Student: The target is a SnoaL-like domain-containing protein.

Its sequence is: MTDIRKNTQLVLDYLETMWNQGRVEEAERFVAAELAQHNHGLADGRAALVGLIGSLRSQFPELRFEVARTAAEGELVFVHSHAVLVPGQPGMAVVDVFRIADGLIAEHWDVAAEVPPTTASGRPVI

The starting minibinder is: MSARARELLRSPEAERLRRKFPEFFRRMREFMRENGIDPASLNLDDYDPAGDPDDPQHQLYQVLRYFMSRMSPREQAIVLELVRELAQ

Computed backbone of the complex, before any changes:
Amino acid sequence: MTDIRKNTQLVLDYLETMWNQGRVEEAERFVAAELAQHNHGLADGRAALVGLIGSLRSQFPELRFEVARTAAEGELVFVHSHAVLVPGQPGMAVVDVFRIADGLIAEHWDVAAEVPPTTASGRPVI
Amino acid sequence: MSARARELLRSPEAERLRRKFPEFFRRMREFMRENGIDPASLNLDDYDPAGDPDDPQHQLYQVLRYFMSRMSPREQAIVLELVRELAQ
Repeated sequence: MTDIRKNTQLVLDYLETMWNQGRVEEAERFVAAELAQHNHGLADGRAALVGLIGSLRSQFPELRFEVARTAAEGELVFVHSHAVLVPGQPGMAVVDVFRIADGLIAEHWDVAAEVPPTTASGRPVI
Repeated sequence: MSARARELLRSPEAERLRRKFPEFFRRMREFMRENGIDPASLNLDDYDPAGDPDDPQHQLYQVLRYFMSRMSPREQAIVLELVRELAQ
């Protein structure tokens, strides 16, 4: 039986530990070795993801994902977040989608768009 | 500087990107300088996802591609020229 609360917490802990804190050495706690990757700029696998995070954090040590909301269904976890490389600069509004298998992130998709300074409604896009 | 590069750098898109992300371009310049990467050598078609993770040029390409991953080809070309501008 799928436990969507555990799956959501796994994904939130992954984002905080690896992305926000840069602790990529803990990747085996969160990500399957054979991660199936759908981001066009990354190869499959945990190692490629660790490499990307390391490169981003070495160049942008203040990088943060600020989670706005989540949803989960079956094995899938959806995270809507504001990803900021440099404090005070615009970030990206990102939706990350994760498939969880055997207590690990096994598959990943994303979409992102630049955060504009204003919107027609006056509401932020995230 | 080529006529193409001059057109891109003068564009409204370039002005907007330069204004919105000044620290990104500054840090890319610093990274290239610290690692001896010639900005004129940059060619995104050279990126290999299976490349050496310890190679500074590979690391630079990972960051550039991540930053530009949701941009149009025109915007990506502008970002590349903005990064290169500092070599002039």

All the structures and binding outcomes we discuss are computed predictions, not measurements.

The first design puts leucine in place of the binder's Gln59, a helix 4 residue that only grazes the target's Ser55 and the target's own Gln59. How does that alter recognition of the target?

Tutor: Predicted recognition worsens, so the starting design remains the running best. The leucine variant cannot be placed on the target with confidence, which leaves no new contacts to read. Perhaps this position at the rim suits a polar side chain.

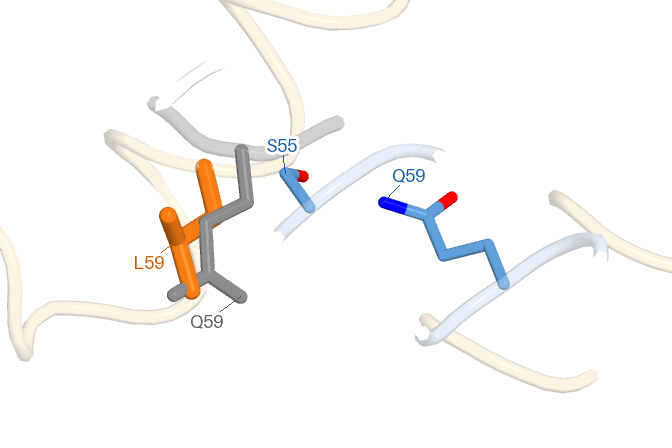
Leucine (orange) in place of the binder's Gln59 (gray), with the target's Ser55 and Gln59 in blue. Only one of the repeated predictions is pictured each time, with dashes for its possible hydrogen bonds; some don't hold up in repeat predictions, and the text doesn't count them.

Student: Is tyrosine in place of that same lightly touching Gln59 deleterious to binding?

Tutor: Yes, it is predicted to be deleterious, and glutamine stays. Again no reliable bound arrangement emerges. Tyrosine can form hydrogen bonds, but a hydroxyl on a rigid ring may be a poor substitute for a flexible amide.

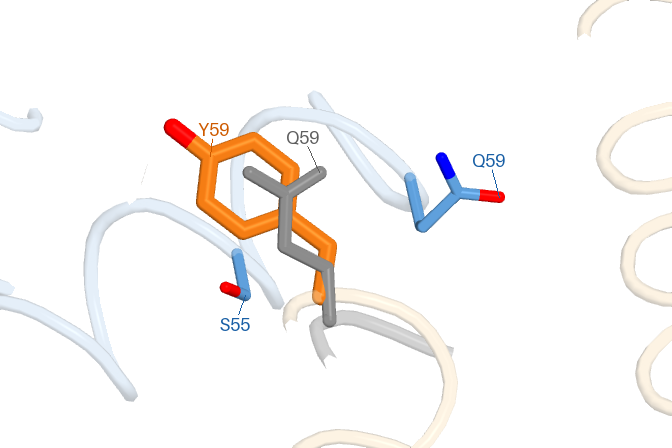
Tyrosine in place of the binder's Gln59, with the target's Ser55 and Gln59.

Student: Next door, the binder's Leu60 just brushes the target's Gln59. Is it true that arginine in place of Leu60 would leave binding unaffected?

Tutor: No, predicted binding would drop, so leucine is kept. The complex is too uncertain to show why. With so little target contact, leucine may matter more for the binder's own packing.

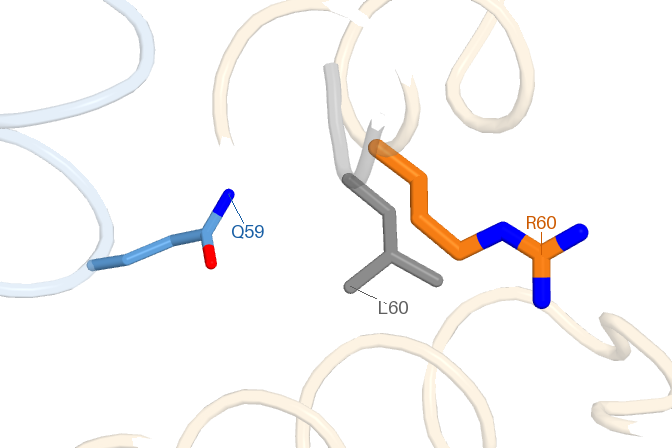
Arginine in place of the binder's Leu60, with the target's Gln59.

Student: Also on helix 4, Tyr66 rests against the target's Leu52 and Leu56. Might a design with glutamate in place of Tyr66 bind more poorly?

Tutor: Yes, poorer binding is expected, and the mutation is dropped. There is no trustworthy complex to inspect, but a charged carboxylate is costly to strip of water, and leucines offer it nothing in return. That is the likely problem.

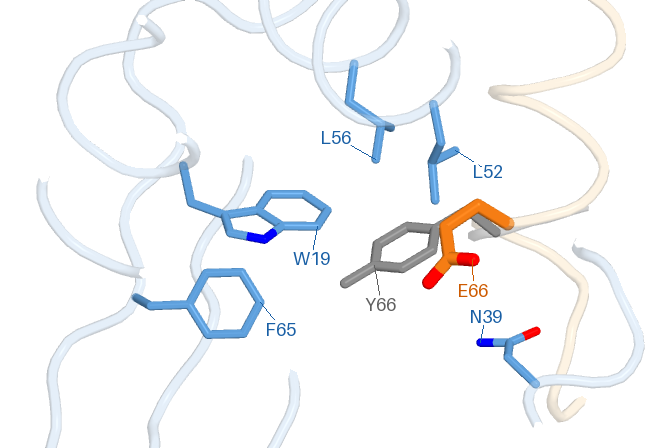
Glutamate in place of the binder's Tyr66, with the target's Trp19, Leu52 and Leu56.

Student: Pro49, in a binder loop, touches the target's Ala43. How does arginine in place of Pro49 alter recognition?

Tutor: Predicted recognition is about the same, and the running best keeps proline. Arginine finds no lasting partner on the target, which suggests that the Ala43 contact contributes little.

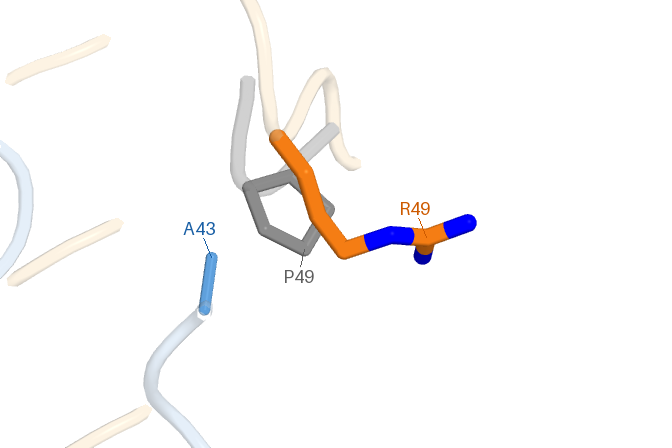
Arginine in place of the binder's Pro49, with the target's Ala43.

Student: In the loop after helix 4, Arg70 lies against the target's Met92 and Ala112 and forms a salt bridge with its Asp110. Is asparagine in place of Arg70 deleterious?

Tutor: No; it is predicted to be advantageous, and this becomes the running best. Asn70 sits against the target's Val111 and Ala112 and hydrogen-bonds to the Ala112 backbone. Elsewhere, the binder's Phe21 reaches the target's Met92 and its Arg65 reaches the target's Gly41, while its Val63 leaves the target's Gln59. A short, neutral side chain probably fits this strand well enough to outweigh the lost salt bridge.

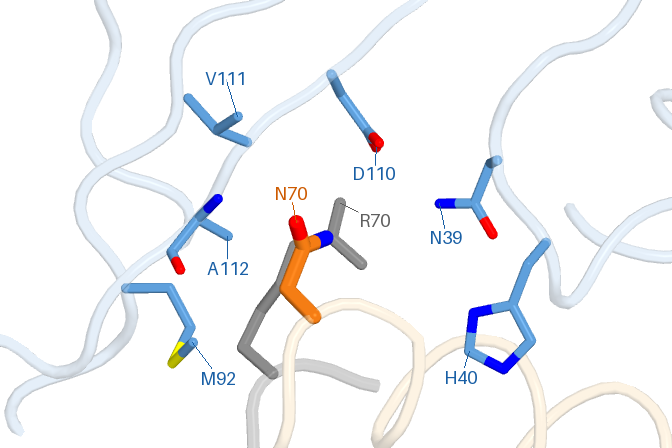
Asparagine in place of the binder's Arg70, with the target's Met92, Asp110, Val111 and Ala112.

Student: Beside the new Asn70, Ser69 hydrogen-bonds to the target's Asn39. Would alanine in place of Ser69 leave binding unaffected?

Tutor: No, modelled binding would drop, so serine stays. Alanine only skims the target's His40. The binder's Lys20 and Tyr47 gain hydrogen bonds to the target's backbone, but Phe21 loses the target's Met92. The missing hydroxyl, and with it the bond to Asn39, is the likely cost.

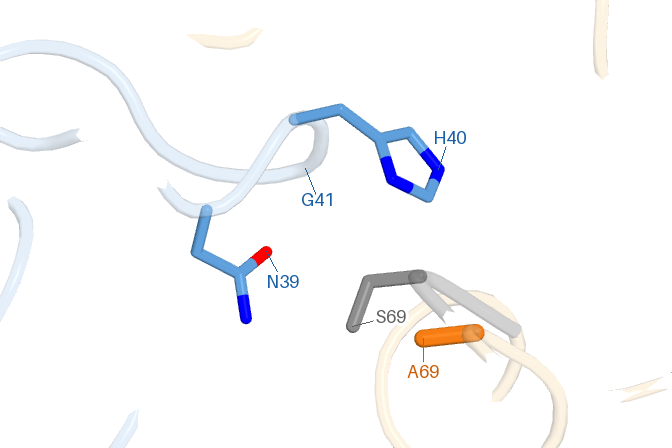
Alanine in place of the binder's Ser69, with the target's Asn39, His40 and Gly41.

Student: In the running best, Tyr66 contacts the target's Trp19, Asn39, Leu52 and Leu56. Might isoleucine in place of Tyr66 be expected to weaken binding?

Tutor: Yes, far poorer binding is expected, and tyrosine is retained. No dependable docking emerges. Being hydrophobic is apparently not enough here: a short, branched side chain probably cannot cover the surface that a flat ring does.

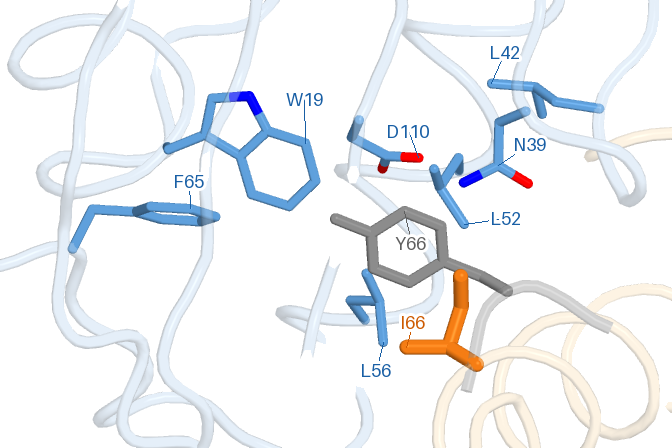
Isoleucine in place of the binder's Tyr66, with the target's Trp19, Asn39, Leu52 and Leu56.

Student: Phe21, in the loop between binder helices 2 and 3, lies on the target's Gly91, Met92 and Glu114. How does tyrosine in place of Phe21 alter recognition?

Tutor: Recognition is predicted to worsen, so phenylalanine stays. Tyrosine still touches Glu114 and hydrogen-bonds to it, but gives up Gly91 and Met92. Among other shifts, the binder's Tyr66 loses the target's Trp19. The hydroxyl may draw the ring toward a polar partner at the expense of more useful packing.

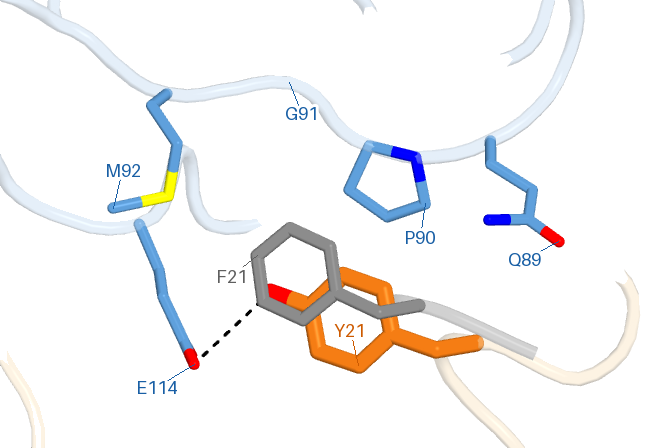
Tyrosine in place of the binder's Phe21, with the target's Gly91, Met92 and Glu114.

Student: The binder's Gln59 still makes only glancing contact with the target's Ser55 and Gln59. Is tryptophan in its place deleterious?

Tutor: Yes, it is predicted to be severely deleterious, and it is not carried forward. The binder's placement is uncertain, so contacts cannot explain the loss. Together with leucine and tyrosine, it suggests that bulky, largely nonpolar side chains do not suit this spot.

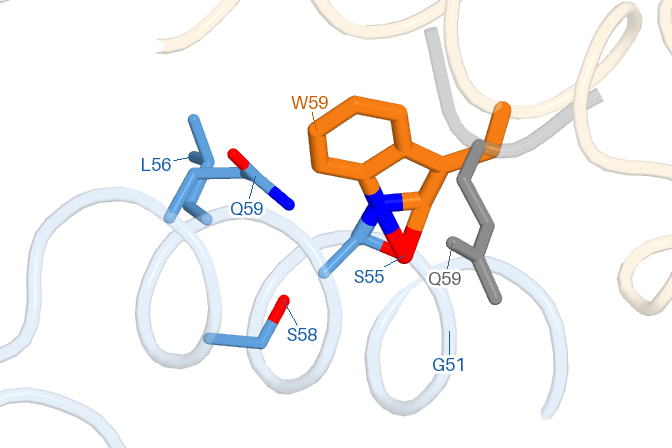
Tryptophan in place of the binder's Gln59, with the target's Ser55, Leu56, Ser58 and Gln59.

Student: On binder helix 3, Phe24 leans on the target's Phe60. Is it true that glutamate in place of Phe24 would leave binding unaffected?

Tutor: No, predicted binding would rise, and Glu24 joins Asn70 in the running best. Glutamate keeps the Phe60 contact and adds the target's Leu85, Val86 and Gln89. The binder's Arg27 also reaches Val86, and its Val63 regains the target's Gln59. No salt bridge appears for glutamate, so the benefit may lie in fit, with its flexible stem packing while its charged tip stays in water.

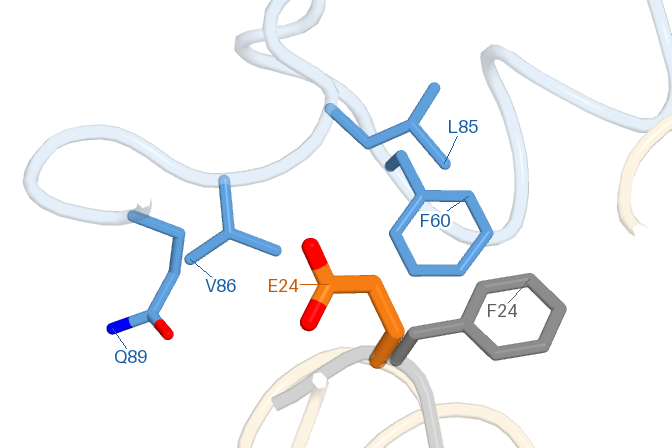
Glutamate in place of the binder's Phe24, with the target's Phe60, Leu85, Val86 and Gln89.

Student: The binder's Tyr66 now touches the target's Trp19, Leu52 and Leu56. Might a design with phenylalanine in place of Tyr66 bind more poorly?

Tutor: No; predicted binding is similar, and the running best keeps tyrosine. Phenylalanine holds those contacts and adds the target's Leu85 and Met92. Other contacts come and go: for instance, the binder's Val63 gains the target's Phe60, while Phe21 loses the target's Met92 and Glu114. Position 66 seems to need the aromatic ring rather than the hydroxyl.

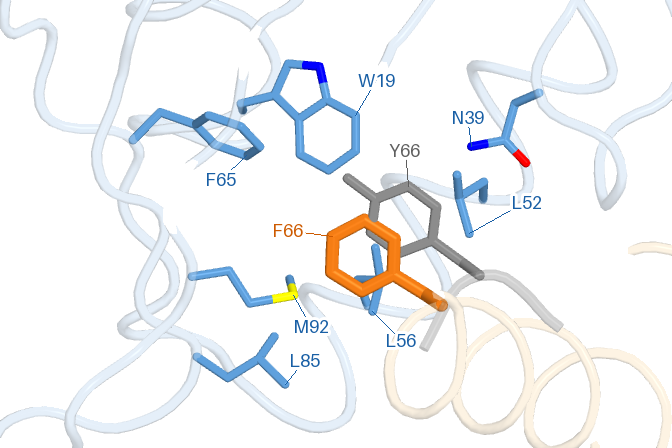
Phenylalanine in place of the binder's Tyr66, with the target's Trp19, Leu52, Leu56, Leu85 and Met92.

Student: Val63, on binder helix 4, nestles against the target's Ser55, Leu56 and Gln59. How does histidine in place of Val63 alter recognition?

Tutor: Predicted recognition worsens sharply, so valine stays. No convincing complex emerges. Valine sits where two helices meet, and a larger, more polar ring probably does not fit between them.

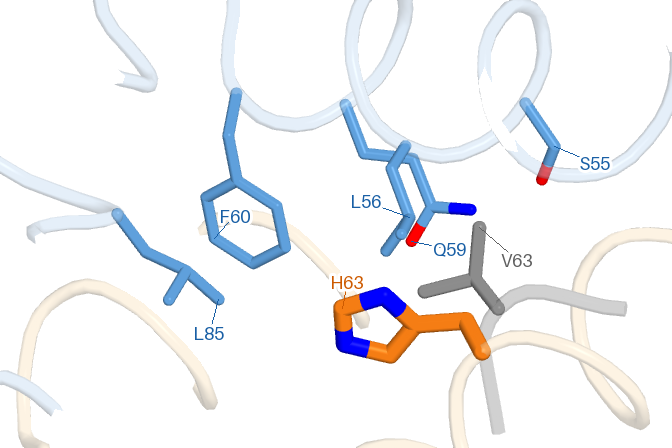
Histidine in place of the binder's Val63, with the target's Ser55, Leu56, Gln59 and Phe60.

Student: Is tyrosine in place of the binder's Ser69, the hydrogen-bond partner of the target's Asn39, deleterious?

Tutor: No, it is predicted to be neutral, and serine remains. Tyrosine lies against the target's His40, Val111 and Ala112 and hydrogen-bonds to both the side chain and backbone of Asp110. Other contacts form too, but the binder's Arg16 loses its salt bridge to the target's Glu114, and Phe21 loses the target's Met92 and Glu114. The gains and losses plausibly cancel.

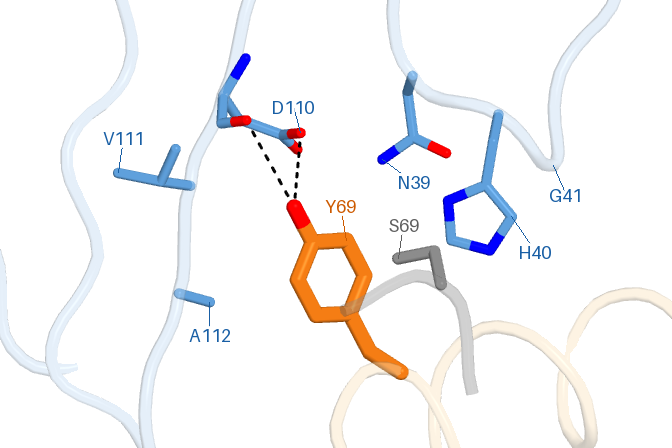
Tyrosine in place of the binder's Ser69, with the target's Asn39, His40, Asp110, Val111 and Ala112.

Student: The binder's Phe21 currently rests on the target's Met92 and Glu114. Would tryptophan in place of Phe21 leave binding unaffected?

Tutor: Yes, essentially unaffected in the prediction, so the running best stands. Tryptophan keeps both contacts and adds the target's Gly91. Unlike tyrosine, it stays on Met92, which may be why this larger ring is tolerated.

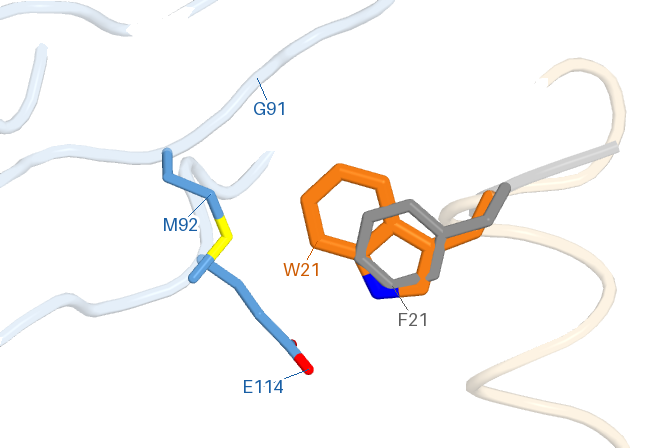
Tryptophan in place of the binder's Phe21, with the target's Gly91, Met92 and Glu114.

Student: Might arginine in place of the binder's Val63, against the target's Ser55, Leu56 and Gln59, give poorer binding?

Tutor: Yes, much poorer binding is expected, and valine is kept. As with histidine, the binder has no reliable position on the target. Both results point to a tight space that favors a small, nonpolar side chain.

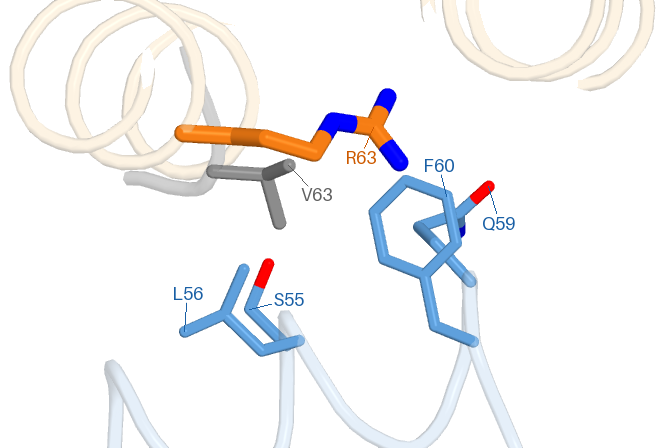
Arginine in place of the binder's Val63, with the target's Ser55, Leu56, Gln59 and Phe60.

Student: With Glu24 now in the binder, Ser69 still bonds to the target's Asn39. How does alanine in place of Ser69 alter recognition in this setting?

Tutor: Predicted recognition worsens again, and serine stays. Alanine's backbone hydrogen-bonds to the target's His40, apparently without making up for the lost bond. Since tyrosine is tolerated and alanine is not, a side chain able to hydrogen-bond seems to matter more than size.

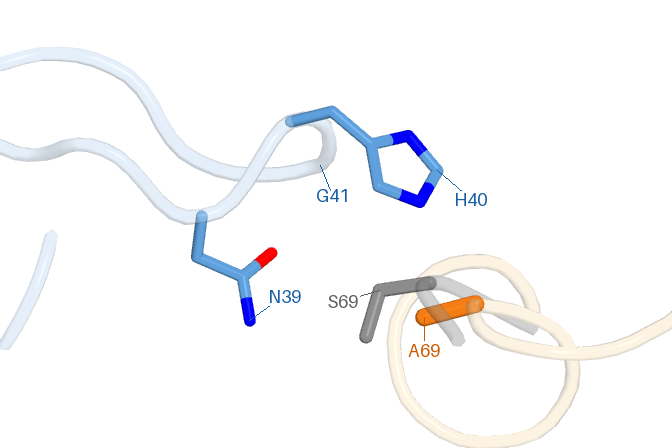
Alanine in place of the binder's Ser69, with the target's Asn39, His40 and Gly41.

Student: The binder's Asn70 now simply sits against the target's Val111 and Ala112. Is arginine in place of Asn70, restoring the starting residue, deleterious?

Tutor: Yes, it is computed to be deleterious, so asparagine stays. Arginine touches the target's Met92 and Ala112 and bonds to the Ala112 backbone, so that bond alone is unlikely to explain asparagine's advantage. The Val111 contact disappears, as do Arg16's salt bridge to the target's Glu114 and Phe21's contacts with the target's Met92 and Glu114. The long side chain may compete with the binder's Phe21 for Met92.

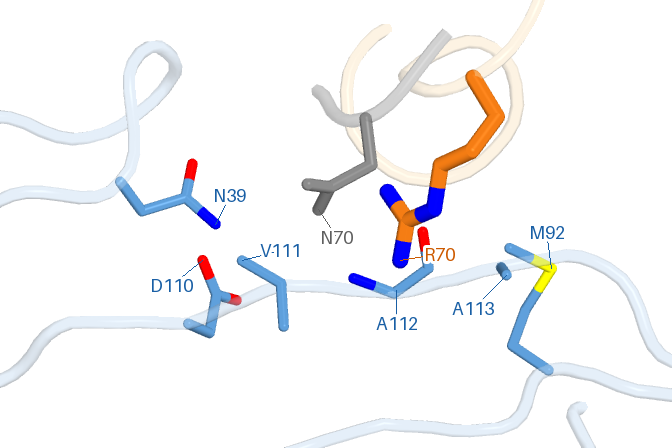
Arginine in place of the binder's Asn70, with the target's Met92, Asp110, Val111 and Ala112.

Student: Lys20, on binder helix 2, lies against the target's Glu114 and forms a salt bridge with it. Is it true that asparagine in place of Lys20 would leave binding unaffected?

Tutor: No, predicted binding would rise a great deal, making this the running best. Asn20 hydrogen-bonds to Glu114, the binder's Arg16 now packs against that glutamate as well as pairing with its charge, and Asn70 regains its bond to the target's Ala112 backbone. Possibly lysine and Arg16 crowd the same carboxylate, and a shorter, neutral residue lets the arginine settle in.

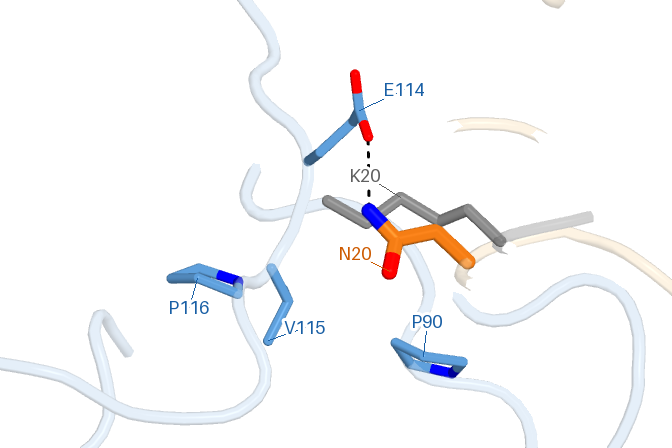
Asparagine in place of the binder's Lys20, with the target's Pro90, Glu114 and Val115.

Student: Which design ranks best overall?

Tutor: The one with asparagine in place of Lys20, glutamate in place of Phe24 and asparagine in place of Arg70. It is predicted to bind far better than the start, and its interface is modelled with confidence.

Its sequence is: MSARARELLRSPEAERLRRNFPEEFRRMREFMRENGIDPASLNLDDYDPAGDPDDPQHQLYQVLRYFMSNMSPREQAIVLELVRELAQ

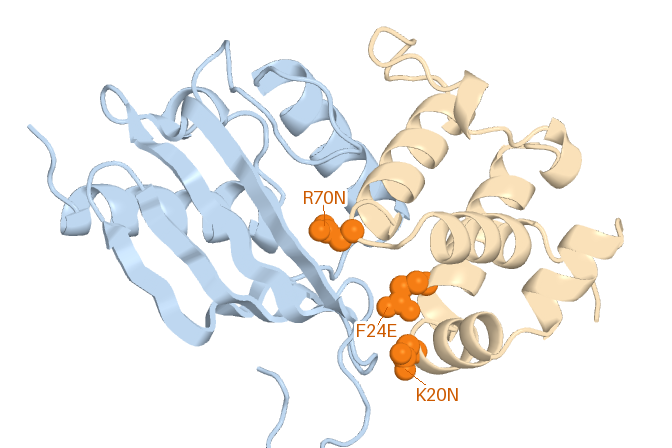
The whole final complex, with the target in pale blue, the binder in pale orange and the side chains that differ from the start as orange spheres.

Student: So what does this target want from a binder?

Tutor: On binder helix 4, the predictions favor a small, nonpolar valine at 63 against the target's Ser55, Leu56 and Gln59, and an aromatic ring at 66, tyrosine or phenylalanine, over the target's Trp19, Leu52 and Leu56. In the following loop, they favor a hydrogen-bonding side chain at 69 and a compact asparagine at 70, beside the target's Val111 and Ala112.

Around the target's Glu114, they favor a neutral asparagine at binder position 20 alongside Arg16, with phenylalanine or tryptophan at 21 covering the target's Met92. At binder position 24, they prefer glutamate to phenylalanine for reaching from the target's Phe60 to its Leu85, Val86 and Gln89.

In the binder, they argue against large polar residues at 63, losing the ring at 66, bulky hydrophobic residues at 59, arginine at 60 or 70, alanine at 69 and tyrosine at 21. They also caution against keeping a salt bridge for its own sake: at both 20 and 70, a short amide ranks above the long, charged residue that forms one.